# Shaping a Minibinder for the Clock Protein KaiB

The target is the circadian clock protein KaiB from a Deltaproteobacteria bacterium: MEGHANGKEGHLLRMRLFVAGNQPNSRLARETLERIWQEHLRDRCVLEVVDVLEDFRPALEEKVFVAPTLVIYEASSQIRLVGSLSEPSRLLNLLGIQGEAKRA

The starting design is an 82-residue minibinder: SEEEFIRKRKEFLYKLLSSEKIVDMLAEVLDELTLFDEDTKKELLDDLRDYKKELKKKKDDPKKRRLYKKVKKLIKKVEKVN

Backbone model:
């Protein structure tokens, strides 16, 4: 049976970025992720930004206790990156995107 | 301001870590991290060490004594995360 969806939602990468207001590390993580999203992911990714200072419930449900944290949802697991994403090449390598970021 | 975001960061963390169950959950999630930025790791350690000092002052309360022991173990685990 081939019941999987052929639409965008059935194959979209889901990501949540948990931030703490306008704190410097949260701003850097948001700026870095939004640039990567625009350059590489915009039609293949759903990105949600969650501010834990406004509502911490989503963070608690996802076991996120430090901001900023990026959670990338896979079928059976989650990829968790804690920090400002100051070295964006690590995220690009995890996503299989090459040639655009400098190697670490 | 910088002082305000540090205060809010600590308030969020300490409120959550008043629960032994959440301390255990944080310790468990550390095994699932793909990347842990060094500056953020240092910030968390500083906040946890400050929390440990506060809990130590209240060790006559059995609940705070249990939290103290768990936070102490959590700190050691965070120190080992790459």
């Amino acid at each position: 049976m081939e019941g999987h969806a052929n639409g965008k939602e059935g194959h979209l990468l889901r990501m949540r970025l948990f931030v703490a207001g306008n704190q410097p590390n949260s701003r850097l993580a948001r700026e870095t992720l939004e640039r990567i999203w625009q350059e590489h992911l915009r039609d293949r990714c759903v990105l949600e930004v969650v501010d834990v200072l406004e509502d911490f419930r989503p963070a608690l449900e996802e076991k996120v206790f430090v901001a900023p944290t990026l959670v990338i949802y896979e079928a059976s697991s989650q990829i968790r990156l804690v920090g400002s994403l100051s070295e964006p090449s690590r995220l690009l390598n995890l996503l299989g995107i090459q040639g655009e970021a400098k190697r670490a | 301001s910088e002082e305000e975001f540090i205060r809010k960061r600590k308030e969020f963390l300490y409120k959550l870590l008043s629960s032994e169950k959440i301390v255990d959950m944080l310790a468990e999630v550390l095994d699932e991290l793909t990347l842990f930025d060094e500056d953020t790791k240092k910030e968390l350690l500083d906040d946890l060490r400050d929390y440990k000092k506060e809990l130590k002052k209240k060790k006559d309360d059995p609940k705070k004594r249990r939290l103290y022991k768990k936070v102490k173990k959590l700190i050691k685990k965070v120190e080992k995360v790459n």

Binder helix 1 lies along KaiB's Gln23, Pro24, Val52 and Phe56, while helix 2 covers the target loop around Phe65. The following binder loop pairs with a KaiB strand, backbone to backbone, at Arg80 and Val82. Helix 3 reaches the target's Asn25, Val66 and Gly83.

Every structure and effect described here is computed, and none is measured. Each mutant alters the binder and is compared with the best design so far, replacing it only if it ranks higher.

## 1. F5E

Binder Phe5 rests on KaiB's Gln23 and Pro24, with a backbone hydrogen bond to Gln23. The predicted effect of glutamate is negative. Only the packing against Gln23 remains, so leaving the nonpolar proline ring uncovered may be the cost.

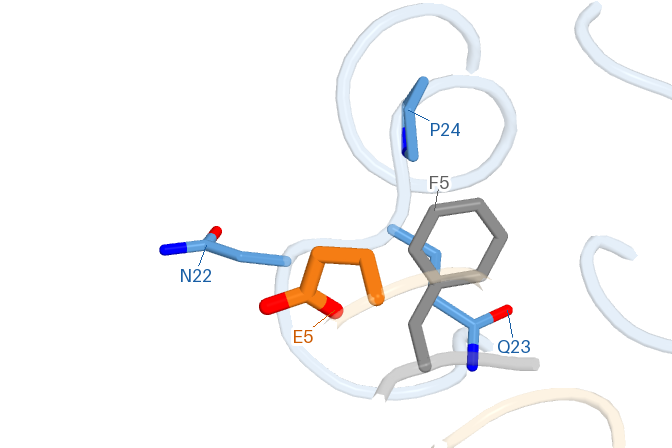
F5E beside KaiB's Gln23 and Pro24, with the old side chain gray, the new one orange and target residues blue. In every panel, a dashed line is a polar contact in that particular model; the discussion ignores those that don't recur across predictions.

## 2. L26P

Leu26, in binder helix 2, touches KaiB's Phe65. With proline, the mutant ranks far lower, and it cannot be placed reliably on the target. Proline lacks the backbone NH needed for helical hydrogen bonding and probably distorts the helix.

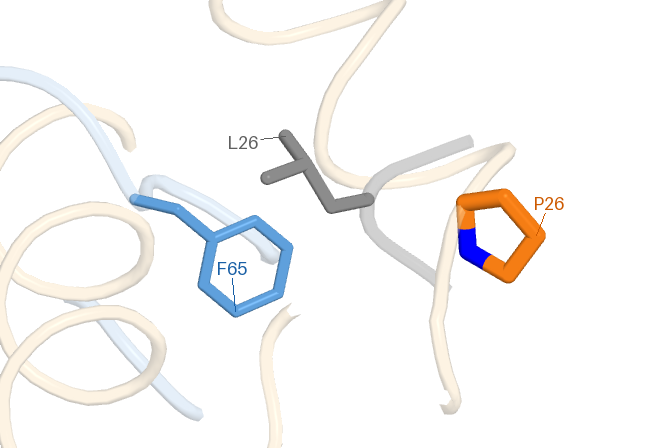
L26P near KaiB's Phe65, with the mutant laid onto the earlier design's pose.

## 3. L33E and T34I

In the binder loop, Leu33 contacts KaiB's Arg80 and Val82. Thr34 touches the target's Ile79 and Leu94 and pairs with the Arg80 backbone. Predicted affinity decreases with these mutations.

Glu33 takes over the Ile79 contact and the backbone bond, while Ile34 moves onto Arg80 and Val82. The loop seems to slip into a less favorable alignment with the strand, though neither mutation can be blamed individually.

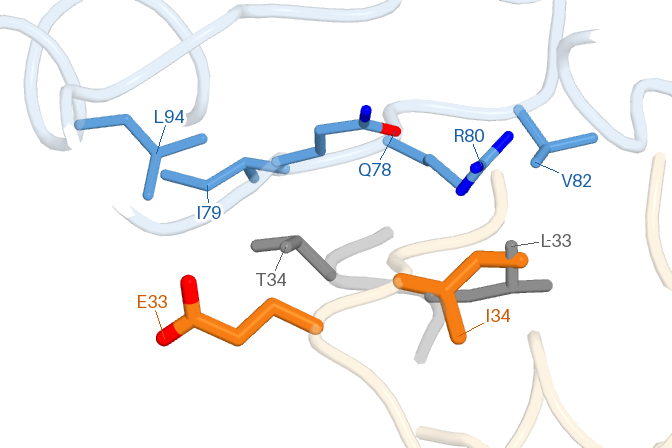
L33E and T34I among KaiB's Ile79, Arg80, Val82 and Leu94.

## 4. L33I and L35I

Binder Leu33 lies against KaiB's Arg80 and Val82, while Leu35 bonds to their backbones and touches the target's Leu81 and Arg90. The paired isoleucines are predicted to boost binding, and both are carried forward.

Ile33 touches only Val82, and Ile35 adds KaiB's Leu94 to the earlier contacts. Isoleucine branches close to the backbone and favors extended conformations, which may suit strand pairing at one or both positions.

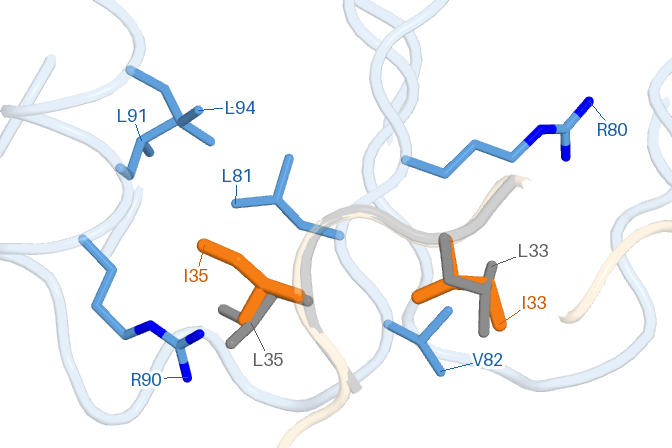
L33I and L35I with KaiB's Arg80, Leu81, Val82, Arg90 and Leu94.

## 5. L13M and L44Q

Leu13 in binder helix 1 grazes KaiB's Phe65, and Leu44 in helix 3 meets the target's Val66. The modelled interaction gets much weaker.

Met13 has no stable target contact, and Gln44 still touches Val66, so the contacts explain little. A polar amide may suit that nonpolar spot poorly, or either mutation may disturb the binder's own core.

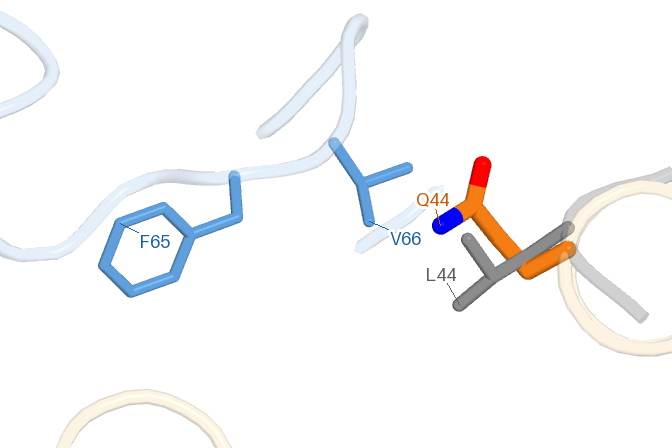
L44Q next to KaiB's Phe65 and Val66.

## 6. E32I and T34A

Glu32, ending binder helix 2, forms a salt bridge with KaiB's Arg80. Nearby Thr34 pairs with that arginine's backbone and contacts the target's Ile79 and Leu94. Predicted affinity decreases sharply, and no dependable bound arrangement emerges. Losing the charge pair, the strand-favoring threonine, or both could unseat the loop.

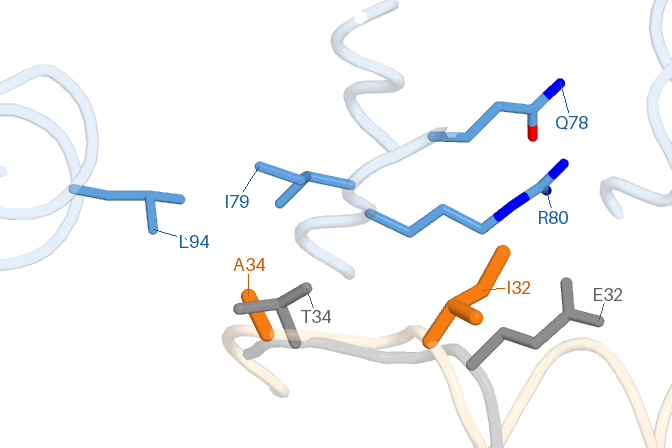
E32I and T34A near KaiB's Ile79, Arg80 and Leu94.

## 7. L26F

Binder Leu26 leans on KaiB's Phe65. The phenylalanine mutant ranks higher and becomes the best design so far. Phe26 keeps that contact and also reaches the target's Val66, suggesting that the larger ring covers this hydrophobic loop more fully.

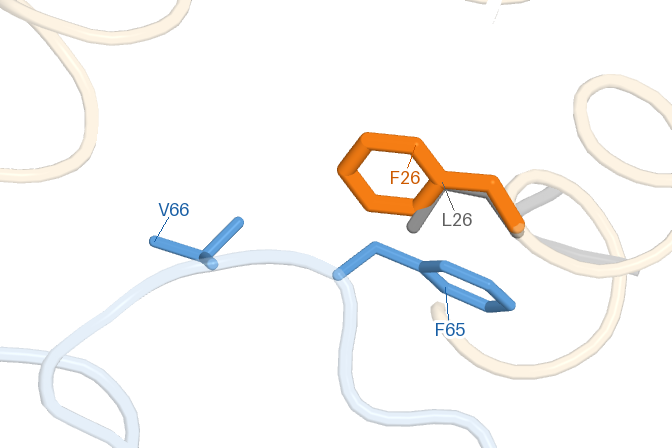
L26F against KaiB's Phe65 and Val66.

## 8. M25E

Met25, in binder helix 2, contacts KaiB's Lys63 and Phe65. Glutamate leaves predicted affinity about the same.

Glu25 keeps Phe65 but loses Lys63, despite their opposite charges. Elsewhere, binder Leu16 gains Phe65 and binder Ile22 leaves KaiB's Leu60, so gains and losses may roughly cancel.

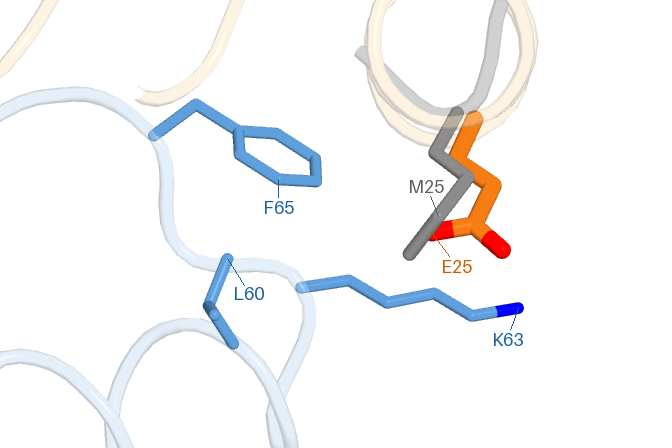
M25E with KaiB's Leu60, Lys63 and Phe65.

## 9. F5Y and F26L

Binder Phe5 sits on KaiB's Gln23 and Pro24, and Phe26 spans the target's Phe65 and Val66. Together, the mutations have a strongly negative predicted effect.

Tyr5 still touches Gln23 but loses Pro24 and the backbone hydrogen bond, while Leu26 gives up Val66. Undoing L26F probably explains part of the drop, and tyrosine may add to it.

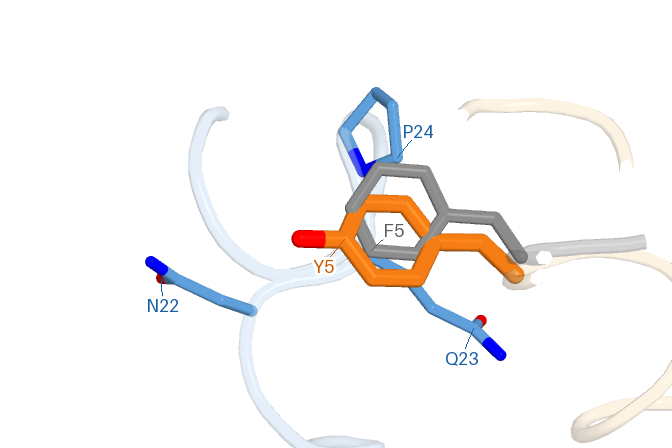
F5Y beside KaiB's Asn22, Gln23 and Pro24.

## 10. F26W and T40Y

Binder Phe26 covers KaiB's Phe65 and Val66, and Thr40 in helix 3 touches the target's Gly83. Enlarging both is predicted to diminish binding.

Trp26 keeps the same partners. Tyr40 adds KaiB's Asn25, Val66, Ala67 and Val82, with a hydrogen bond to the Ala67 backbone, although binder Ile22 loses the target's Leu60. These broader contacts do not explain the decline, but crowding by either ring might.

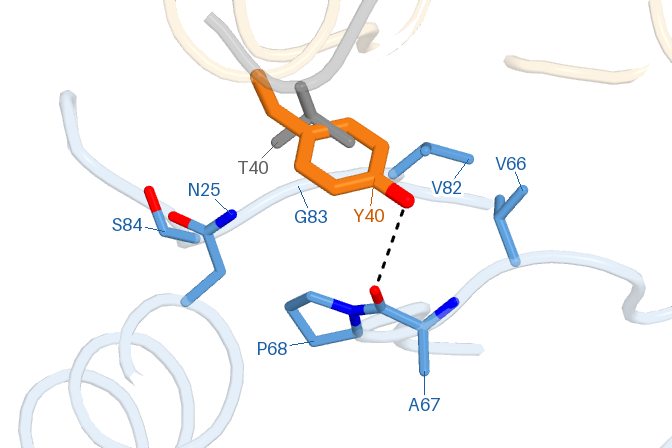
T40Y among KaiB's Asn25, Val66, Ala67, Val82 and Gly83.

## 11. F12L

Phe12, in binder helix 1, now contacts KaiB's Val52 and Phe56. The leucine mutant ranks about level and is not kept. Leu12 loses Val52 but retains Phe56, which binder Leu16 also picks up, perhaps compensating for the smaller side chain.

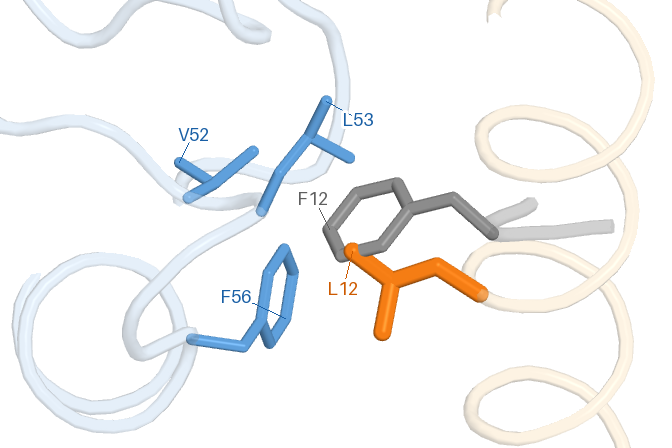
F12L near KaiB's Val52, Leu53 and Phe56.

## 12. K15Q

Lys15, in binder helix 1, makes no lasting contact with KaiB. The predicted effect of glutamine is neutral. Gln15 also stays clear of the target, which probably explains why removing the charge matters little.

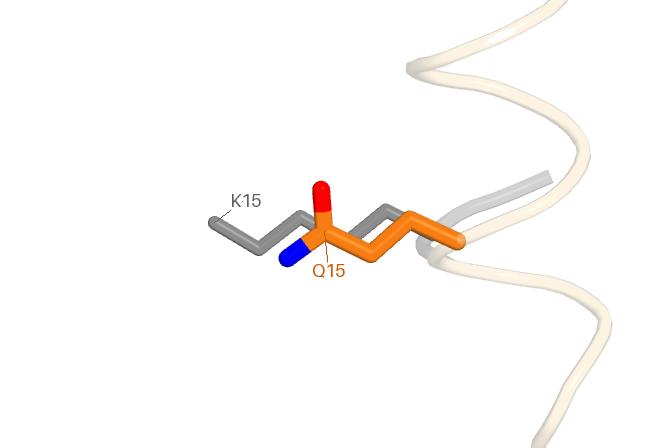
K15Q, with no target residue close enough to draw.

## 13. F5L

Binder Phe5 contacts KaiB's Gln23 and Pro24. With leucine, the modelled interaction holds steady. Both contacts survive, as does the backbone hydrogen bond to Gln23, so a nonpolar side chain without a ring appears sufficient.

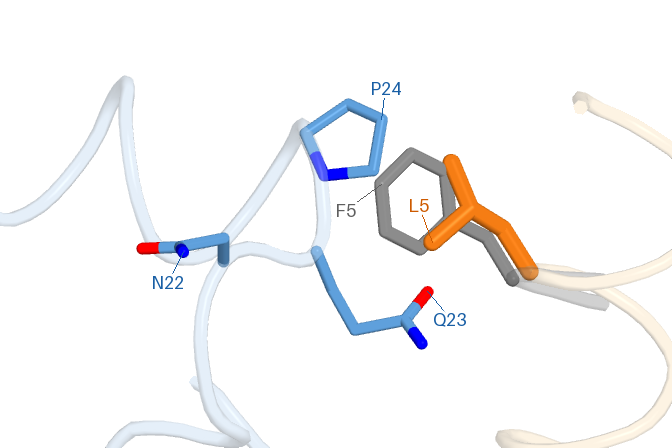
F5L alongside KaiB's Gln23 and Pro24.

## 14. K8G

Lys8, in binder helix 1, only brushes KaiB's Gln23. Predicted affinity hardly changes with glycine. Gly8 has no persistent target contact, and binder Phe12 loses KaiB's Phe56. The lysine seems to contribute little in this design.

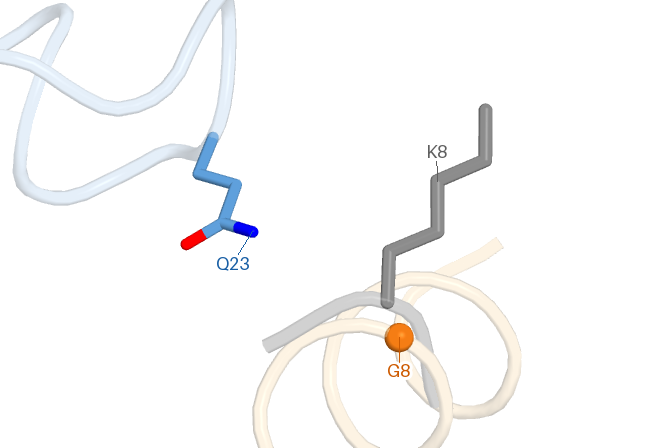
K8G near KaiB's Gln23.

## 15. I35L

Binder Ile35 pairs with the backbone of KaiB's Arg80 and Val82 and touches its Leu81, Arg90 and Leu94. Restoring leucine leaves the ranking essentially unchanged, so Ile35 stays.

Leu35 makes all the same contacts, including Leu94. This suggests that the gain in mutant 4 owes more to L33I.

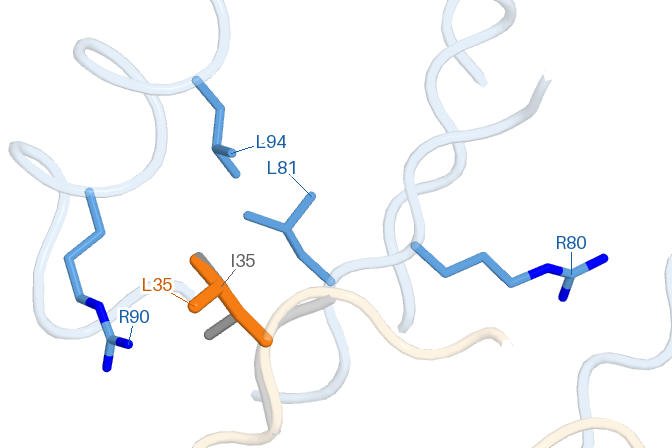
I35L with KaiB's Arg80, Leu81, Arg90 and Leu94.

## 16. R9K and F12L

In binder helix 1, Arg9 skims KaiB's Gln23, and Phe12 meets the target's Val52 and Phe56. Predicted affinity increases, and both mutations are carried forward.

Lys9 settles against KaiB's Ala20 and Gln23, while Leu12 keeps Val52 and Phe56. Binder Phe5 gains the target's Gly21, and binder Glu2 now touches KaiB's Pro24 and forms a salt bridge with its Arg27. Since F12L alone is neutral, R9K probably lets the helix sit better, by itself or together with Leu12.

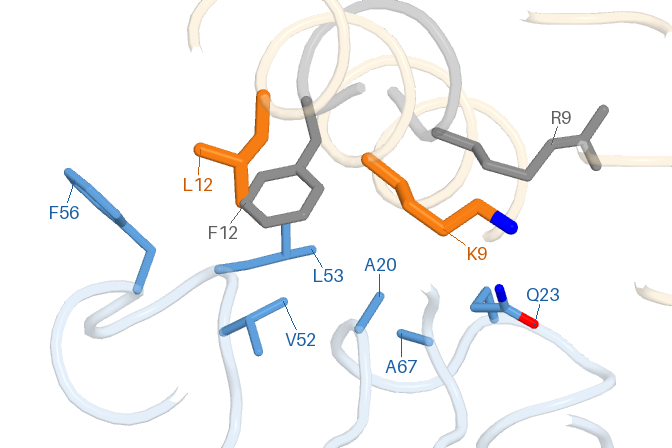
R9K and F12L facing KaiB's Ala20, Gln23, Val52 and Phe56.

## 17. F5V and K9N

Binder Phe5 now contacts KaiB's Gly21, Asn22, Gln23 and Leu53, and Lys9 touches the target's Ala20 and Gln23. This mutant ranks about even with the best design so far.

Val5 retains only Gly21 and Gln23. Asn9 keeps Ala20 and forms a hydrogen bond with Gln23, which may offset the lost packing.

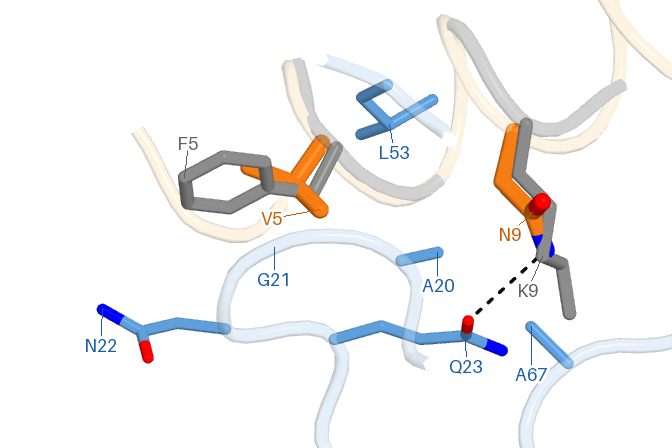
F5V and K9N around KaiB's Ala20, Gly21, Gln23 and Leu53.

## 18. F5E and L16M

Binder Phe5 lies against KaiB's Gly21 to Gln23 and Leu53, while Leu16, farther along helix 1, touches the target's Phe56. Predicted binding is roughly unchanged.

Glu5 keeps Gly21 and Leu53 and forms hydrogen bonds with KaiB's Gln23 and Asn22 backbone. Met16 shifts to the target's Phe65. Binder Lys9 gains hydrogen bonds, but binder Glu2 loses its salt bridge. Unlike in mutant 1, the replaced phenylalanine is not covering KaiB's Pro24, which may make glutamate tolerable, although Met16 could also compensate.

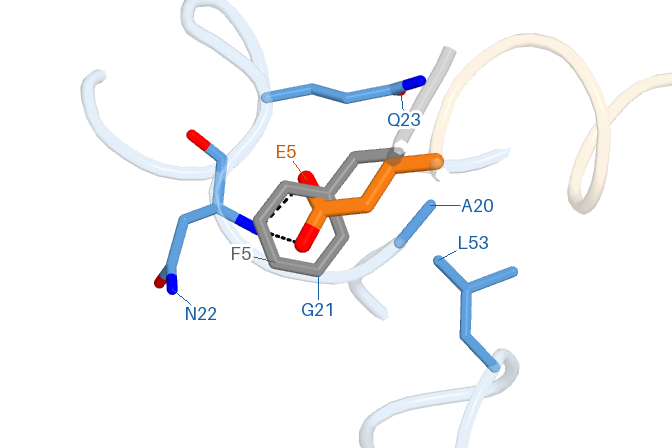
F5E beside KaiB's Gly21, Asn22, Gln23 and Leu53.

## The final design and what KaiB asks of a binder

The overall best is mutant 16, which carries R9K, F12L, L26F, L33I and L35I and ranks far higher than the start: SEEEFIRKKKELLYKLLSSEKIVDMFAEVLDEITIFDEDTKKELLDDLRDYKKELKKKKDDPKKRRLYKKVKKLIKKVEKVN

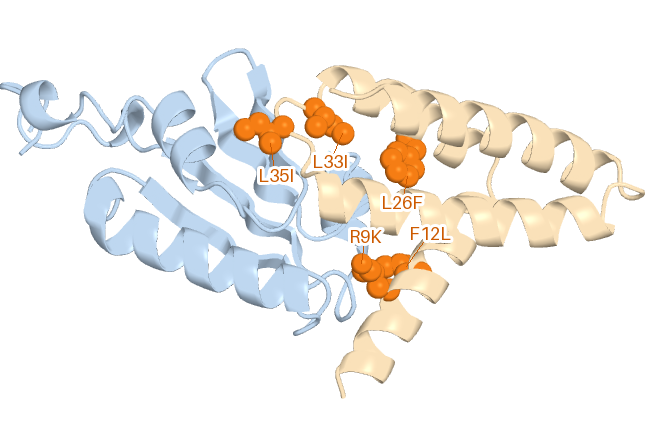
The final complex, with KaiB pale blue, the binder pale orange and side chains that differ from the start as orange spheres.

The predictions favor a binder loop that pairs with KaiB's Arg80 and Val82 through the backbones of positions 34, 35 and 37. The preferred arrangement has isoleucine at 33, threonine at 34 and either isoleucine or leucine at 35, with Glu32 supplying a salt bridge to Arg80.

Over the target's Phe65 and Val66, they favor hydrophobic cover, with phenylalanine at binder position 26 and leucine retained at 44. Helix 1 does best with Lys9 and Leu12 together, where Glu2 reaches KaiB's Pro24 and Arg27. Position 5 prefers phenylalanine or leucine when it covers Pro24 and appears more permissive otherwise. Binder positions 8, 15 and 25 tolerate the mutations tried.

The predictions argue against proline at 26 and against the pairs L33E with T34I, E32I with T34A, L13M with L44Q, and F5Y with F26L. They also disfavor the bulky combination of Trp26 and Tyr40, which touches more of KaiB yet is predicted to bind more weakly.